# Editing a minibinder against an ArnR1-like winged helix domain

The target is an ArnR1-like winged helix-turn-helix domain-containing protein from Archaeoglobus, possibly represented here by just one domain.

Target sequence: MAEMRRSKIEIMAEILQTCSGNGVNITKIVYRVNLNSKVAQDYINCLLKEGFIEPVTDGKRTKYRTTEKGREFIQKFSEIEEDLQALKNAVENSIF

The starting binder has 63 residues in three helices: LSLKKLKELRKAKAEGKAYLKMYEEDGFGAITFLMENPSAYNRVKELAVKIEELTAELAAEAQ

Predicted structure:
Amino acid sequence: MAEMRRSKIEIMAEILQTCSGNGVNITKIVYRVNLNSKVAQDYINCLLKEGFIEPVTDGKRTKYRTTEKGREFIQKFSEIEEDLQALKNAVENSIF
Amino acid sequence: LSLKKLKELRKAKAEGKAYLKMYEEDGFGAITFLMENPSAYNRVKELAVKIEELTAELAAEAQ
């Protein structure tokens, strides 16, 4: 199956959604988000640095769980995109 | 046509385009910046309204 081209921010949002709740390991992220392992690790490192996900250990494997900051991002993401789209429409629809 | 309104509209569009360029170049960075800077986010919303209102006023004057 050919991978659809997604923006960086769409991929990050998908990872944050996948890691909601009790968290998931990298194998599940790779499968659910449809990334290769190197790309997935790069995104995970970025999200860790930003504080959007956190490592959780249940004794055997590292899982990644979306933080409150990451949940806030998911919640606010579409609102901010809508407001940026409204600005884009206003600029583009202005005939002056 | 009001030259003052036209100048104001074009200035607002230029500022709006700067925000849109930031989002186009780094969508993640732009979203997180706006989340963390309420005054900048409020400005994005204000610009959309201002541009729409000035555009409508000038369009009415051009009839």

The site follows the target's last helix, from K69 to V91, into the tail ending at F96, and includes a patch formed by I9, M12, E50 and F52. All structures and binding effects here are computed rather than measured, so they could be mistaken. Every edit is to the binder, and each round is compared with the current lead, initially the starting design.

## Round 1: L47P

L47P is predicted to weaken binding and is dropped. Both side chains only graze target L87, but proline lacks a backbone NH and probably distorts helix 3. Binder Y23, L34 and M35 each lose some packing.

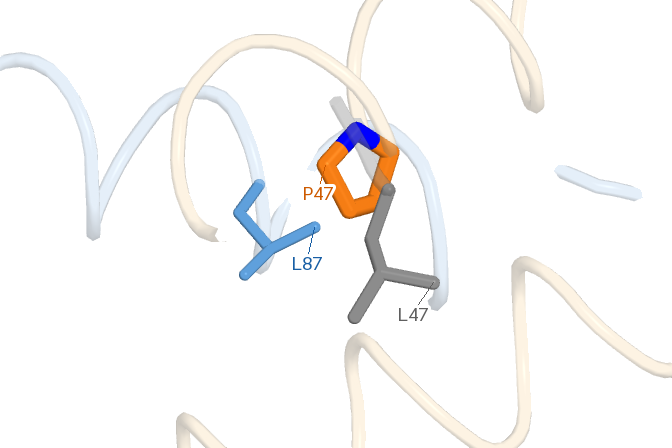
L47P beside target L87, with the old side chain gray, the new one orange and target residues blue. Dashes in these pictures mark polar contacts in a single prediction; some don't hold up in repeat predictions, and the text doesn't count them.

## Round 2: L6N, L20M, I31L, L34N

These edits rank lower and are set aside. Binder M20 and L31 keep their predecessors' contacts, whereas N6 largely lets go of target F96, and N34 of target I80 and L84. Polar amides probably suit these hydrophobic partners poorly, though neither is tested alone.

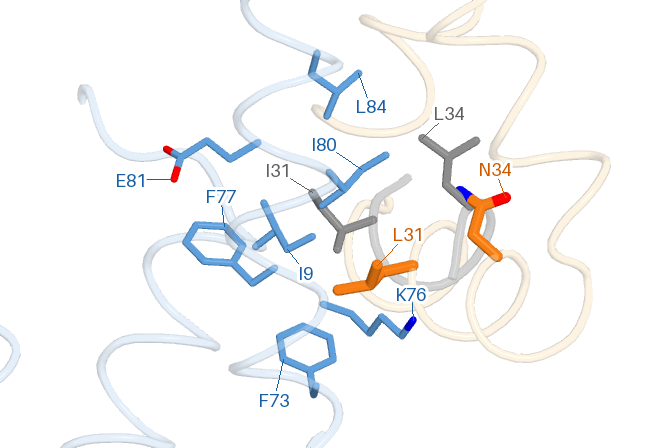
I31L and L34N with target I9, F73, F77, I80 and L84.

## Round 3: G16V, M35R, K45E, T55V

The predicted effect is strongly negative, and the lead stands. The binder cannot be placed reliably, so only the old contacts offer clues. M35R puts a positive charge by target K76, K45E a negative one by target D83, and T55V removes the hydroxyl available to target S94. G16V adds bulk near target L87.

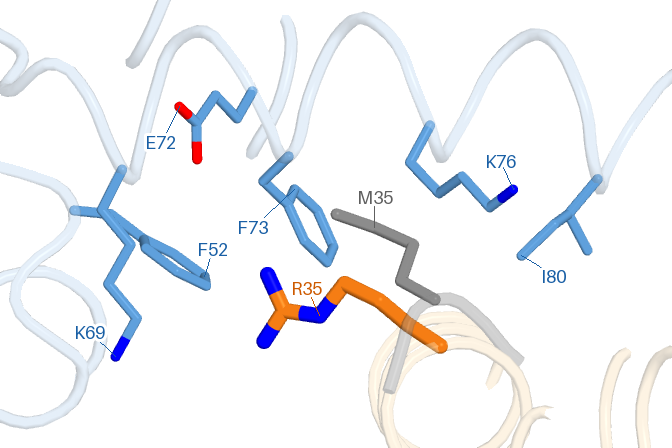
M35R with target K69, E72, F73, K76 and I80.

## Round 4: L9M, Y41R, V44Y, A48F

This set is a predicted loss and is not kept. Binder R41 trades a hydrogen bond to target D83 for a salt bridge to E79, but sits near the like charge of target K76. Binder Y44 shifts from target L87 to D83, F48 spreads onto target A86 and A90, and M9 stays on target F96. No single cause can be identified.

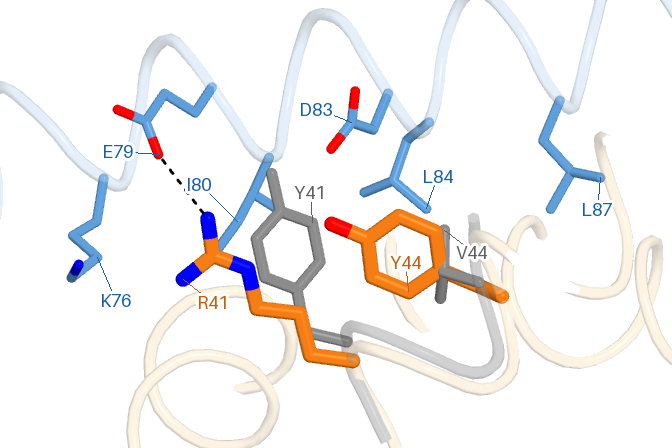
Y41R and V44Y with target K76, E79, I80, D83 and L87.

## Round 5: I31Y

I31Y ranks about level, leaving the lead unchanged. Tyrosine retains target I9, F73 and I80 and exchanges F77 for K76, so this hydrophobic patch appears to tolerate a ring. Binder Y23 loses its hydrogen bond to target E81 without evident net cost.

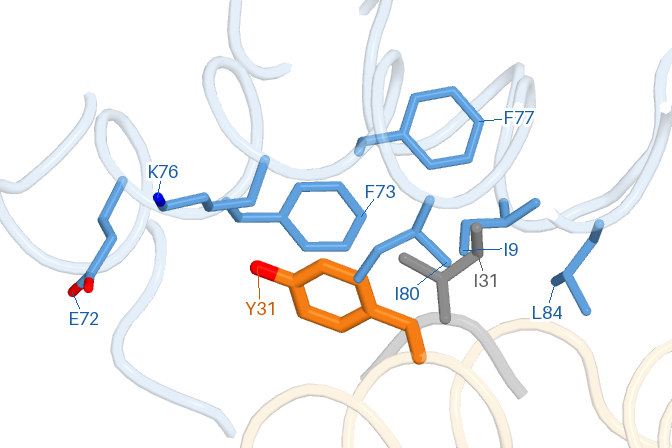
I31Y with target I9, F73, K76, F77 and I80.

## Round 6: V44D

The predicted effect of V44D is negative, and valine stays. It rests against target L87, while aspartate instead meets target D83. Repulsion between the carboxylates is the likely penalty.

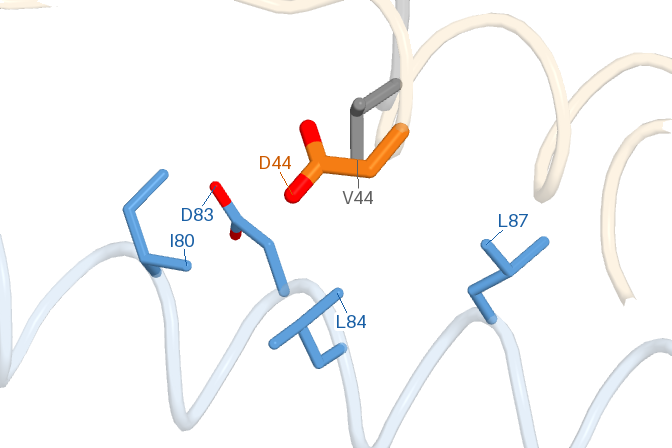
V44D with target D83, L84 and L87.

## Round 7: V44A

V44A makes little predicted difference and is not adopted. Alanine hardly reaches target L87, which suggests that the aspartate suffers more from its charge than from losing that contact.

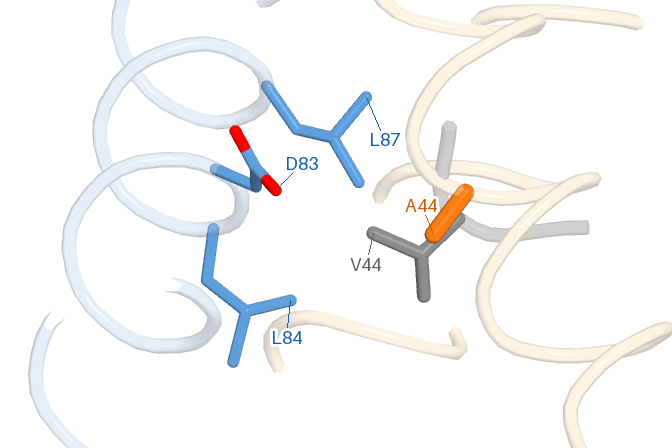
V44A with target D83, L84 and L87.

## Round 8: F28L

F28L is predicted to strengthen binding and becomes the current lead. Leucine keeps target M12, E50, F52 and F73 while giving up I9. The smaller side chain may fit more comfortably, but the contacts do not explain the gain.

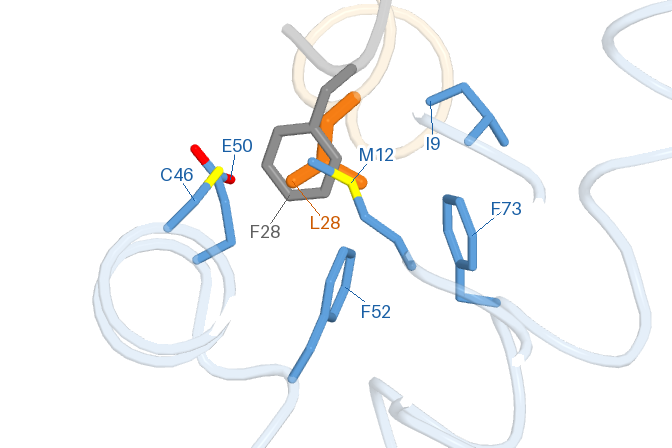
F28L with target I9, M12, E50, F52 and F73.

## Round 9: Y41W

Y41W ranks higher and is carried forward. Like tyrosine, tryptophan touches target I80 and hydrogen-bonds to D83, but it also lies against target K76 and E79. Its broader ring plausibly covers their aliphatic stems while still offering a hydrogen-bond donor. Binder V44 gains contact with target D83 and L84.

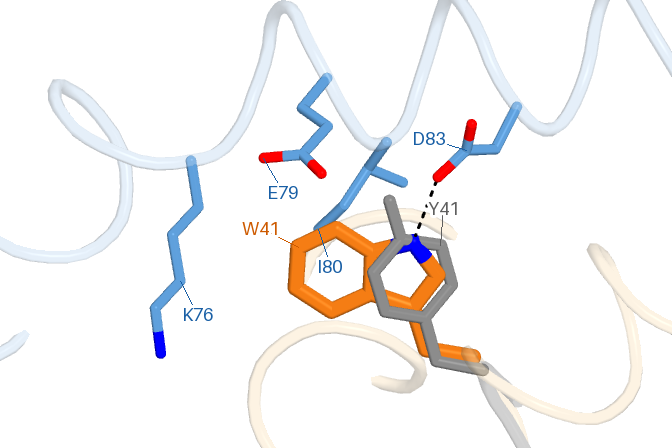
Y41W with target K76, E79, I80 and D83.

## Round 10: L20D

L20D leaves predicted binding about the same, so the lead stands. Aspartate retains target K88 but releases L87 and V91. Binder Y19 and L47 now meet target L87, and binder K13 meets target V91, perhaps compensating.

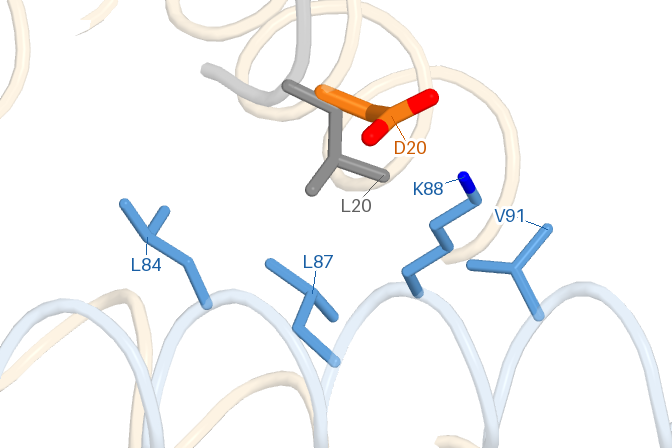
L20D with target L87, K88 and V91.

## Round 11: A14K, L20D, T32I, L34F

Together these give a predicted gain, and all enter the current lead. Binder I32 adds target E50 to its contact with F52, as binder L28 leaves both. Binder F34 presents a larger hydrophobic face to target I80 and L84, while position 14 still has no steady partner. Binder D20 again touches target K88, which now forms a salt bridge with binder E24. Since L20D alone is neutral, the gain probably needs at least one of the other edits.

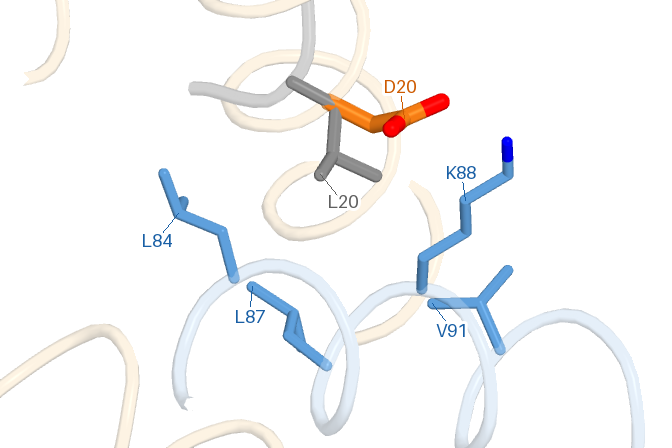
L20D with target L84, L87, K88 and V91.

## Round 12: I51W

I51W is predicted to weaken binding and is discarded. Tryptophan keeps target A90 and V91, adding contact with S94 and a hydrogen bond to the A90 backbone. However, binder K13 loses its hold on target S94, including a backbone hydrogen bond, so the ring may be crowding it out.

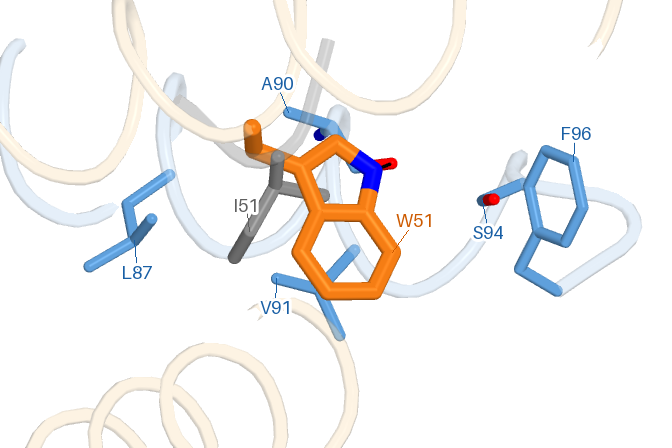
I51W with target A90, V91 and S94.

## Round 13: G16A, D20L, Y23F, V49K

This combination ranks far lower and is dropped. Binder A16 presses on target L87, which glycine only brushes, and L20 regains that same residue. Binder F23 cannot hydrogen-bond to target E81, the salt bridge from binder E24 to target K88 disappears, and binder K49 has no steady partner. Earlier rounds tolerate leucine at 20 and loss of the E81 bond, making crowding at 16 a suspect, though an unproven one.

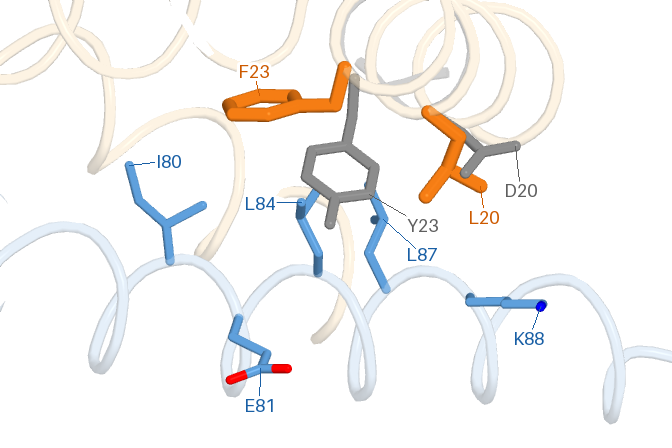
Y23F and D20L with target I80, E81, L84, L87 and K88.

## Round 14: L9R, G16L, L47S, L58Y

A large predicted loss follows, and none is kept. No dependable binding arrangement emerges. L9R and L58Y add charge or polarity where leucines meet target F96, while L47S removes hydrophobic surface near target L87 and G16L adds bulk there. Any of these could contribute.

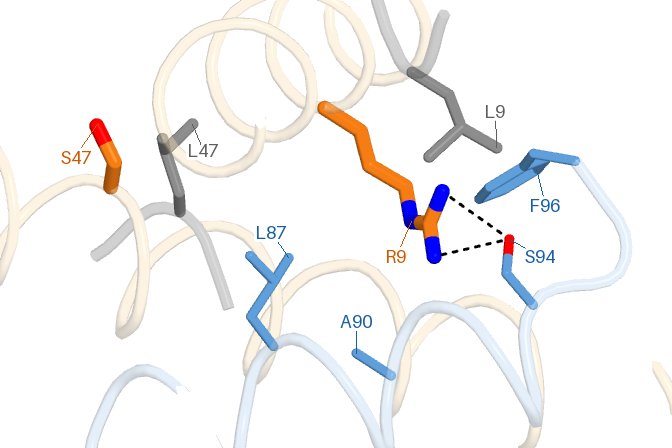
L9R and L47S with target L87, A90, S94 and F96.

## Round 15: L6M, F34V, T55L, L58F

These edits rank far lower, and the lead stands. With the binder's placement uncertain, new contacts cannot be read. Binder positions 6, 55 and 58 all border target F96 in the lead, so changing them together may spoil its seat. T55L also forfeits a hydrogen bond to target S94, and F34V shrinks the side chain covering target I80 and L84.

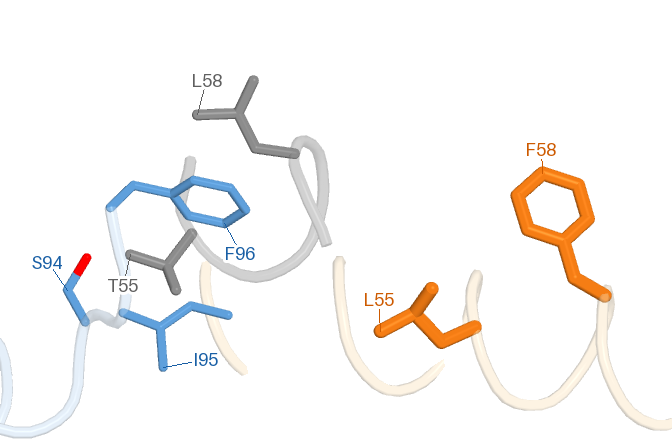
T55L and L58F, laid onto the earlier design's pose, with target S94, I95 and F96.

## Round 16: E36K

E36K is a predicted loss, so glutamate stays. Its salt bridge with target K69 gives way to neighboring positive charges, with no other contact changes, which points to charge pairing as the cause.

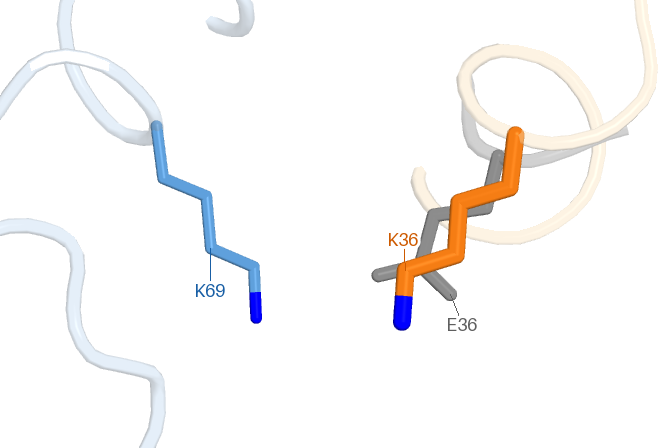
E36K with target K69.

## Round 17: G16F, I31A, I51V, L58H

The predicted effect is strongly negative, and the set is discarded. Binder A31 retains only target F73, abandoning I9, F77, I80 and E81. Binder F16 reaches target L87, K88 and V91, possibly displacing binder K13 and K17, which lose target S94 and V91 respectively. Binder V51 keeps its partners, and H58 touches target I95 as well as F96. Lost packing and crowding may both matter.

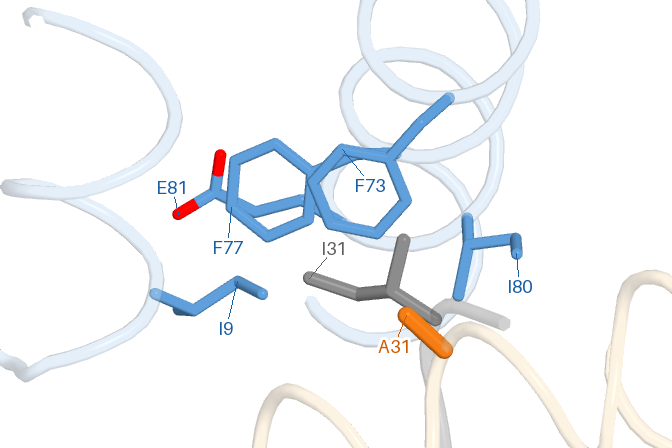
I31A with target I9, F73, F77, I80 and E81.

## Round 18: Y19M

Y19M is predicted to be about neutral and is not adopted. Methionine meets target L87 as tyrosine does, suggesting that this contact needs no aromatic ring.

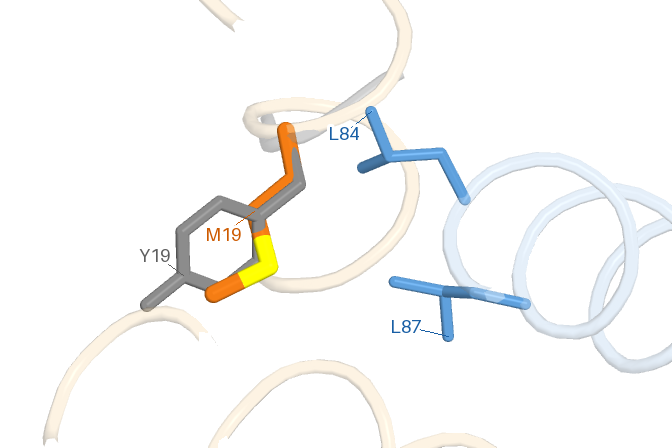
Y19M with target L84 and L87.

## The final design

The best design comes from round 11 and carries A14K, L20D, F28L, T32I, L34F and Y41W. It ranks far higher than the start, with a confidently predicted interface.

Final sequence: LSLKKLKELRKAKKEGKAYDKMYEEDGLGAIIFFMENPSAWNRVKELAVKIEELTAELAAEAQ

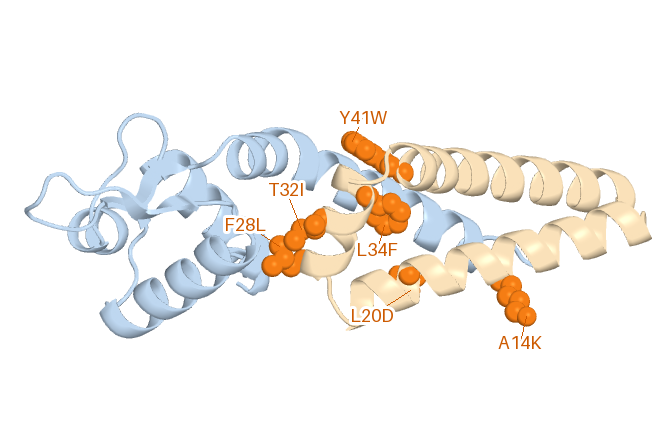
The final complex, with the target pale blue, the binder pale orange and side chains that differ from the start as orange spheres.

## What this target wants

The predictions favor hydrophobic cover for target I9, M12, F52, F73, F77, I80 and L84, supplied by binder L28, I31, I32, F34 and M35. Leucine is preferred to phenylalanine at 28, and tyrosine is tolerated at 31. At binder 41 they favor tryptophan, which spans target K76, E79 and I80 and hydrogen-bonds to D83. Binder 36 does better acidic, facing target K69, while 44 does better with a small uncharged side chain than with an acid beside target D83.

Toward the tail, the best model has binder I51 against target A90 and V91, binder K13 and T55 hydrogen-bonding to target S94, and binder leucines 6, 9 and 58 around target F96. Binder 19 and 20 appear more forgiving.

The predictions argue against like-charge neighbors, proline at binder 47 and tryptophan at 51. They also favor keeping binder G16 near target L87: every variant replacing it ranks far lower, although each carries other edits too.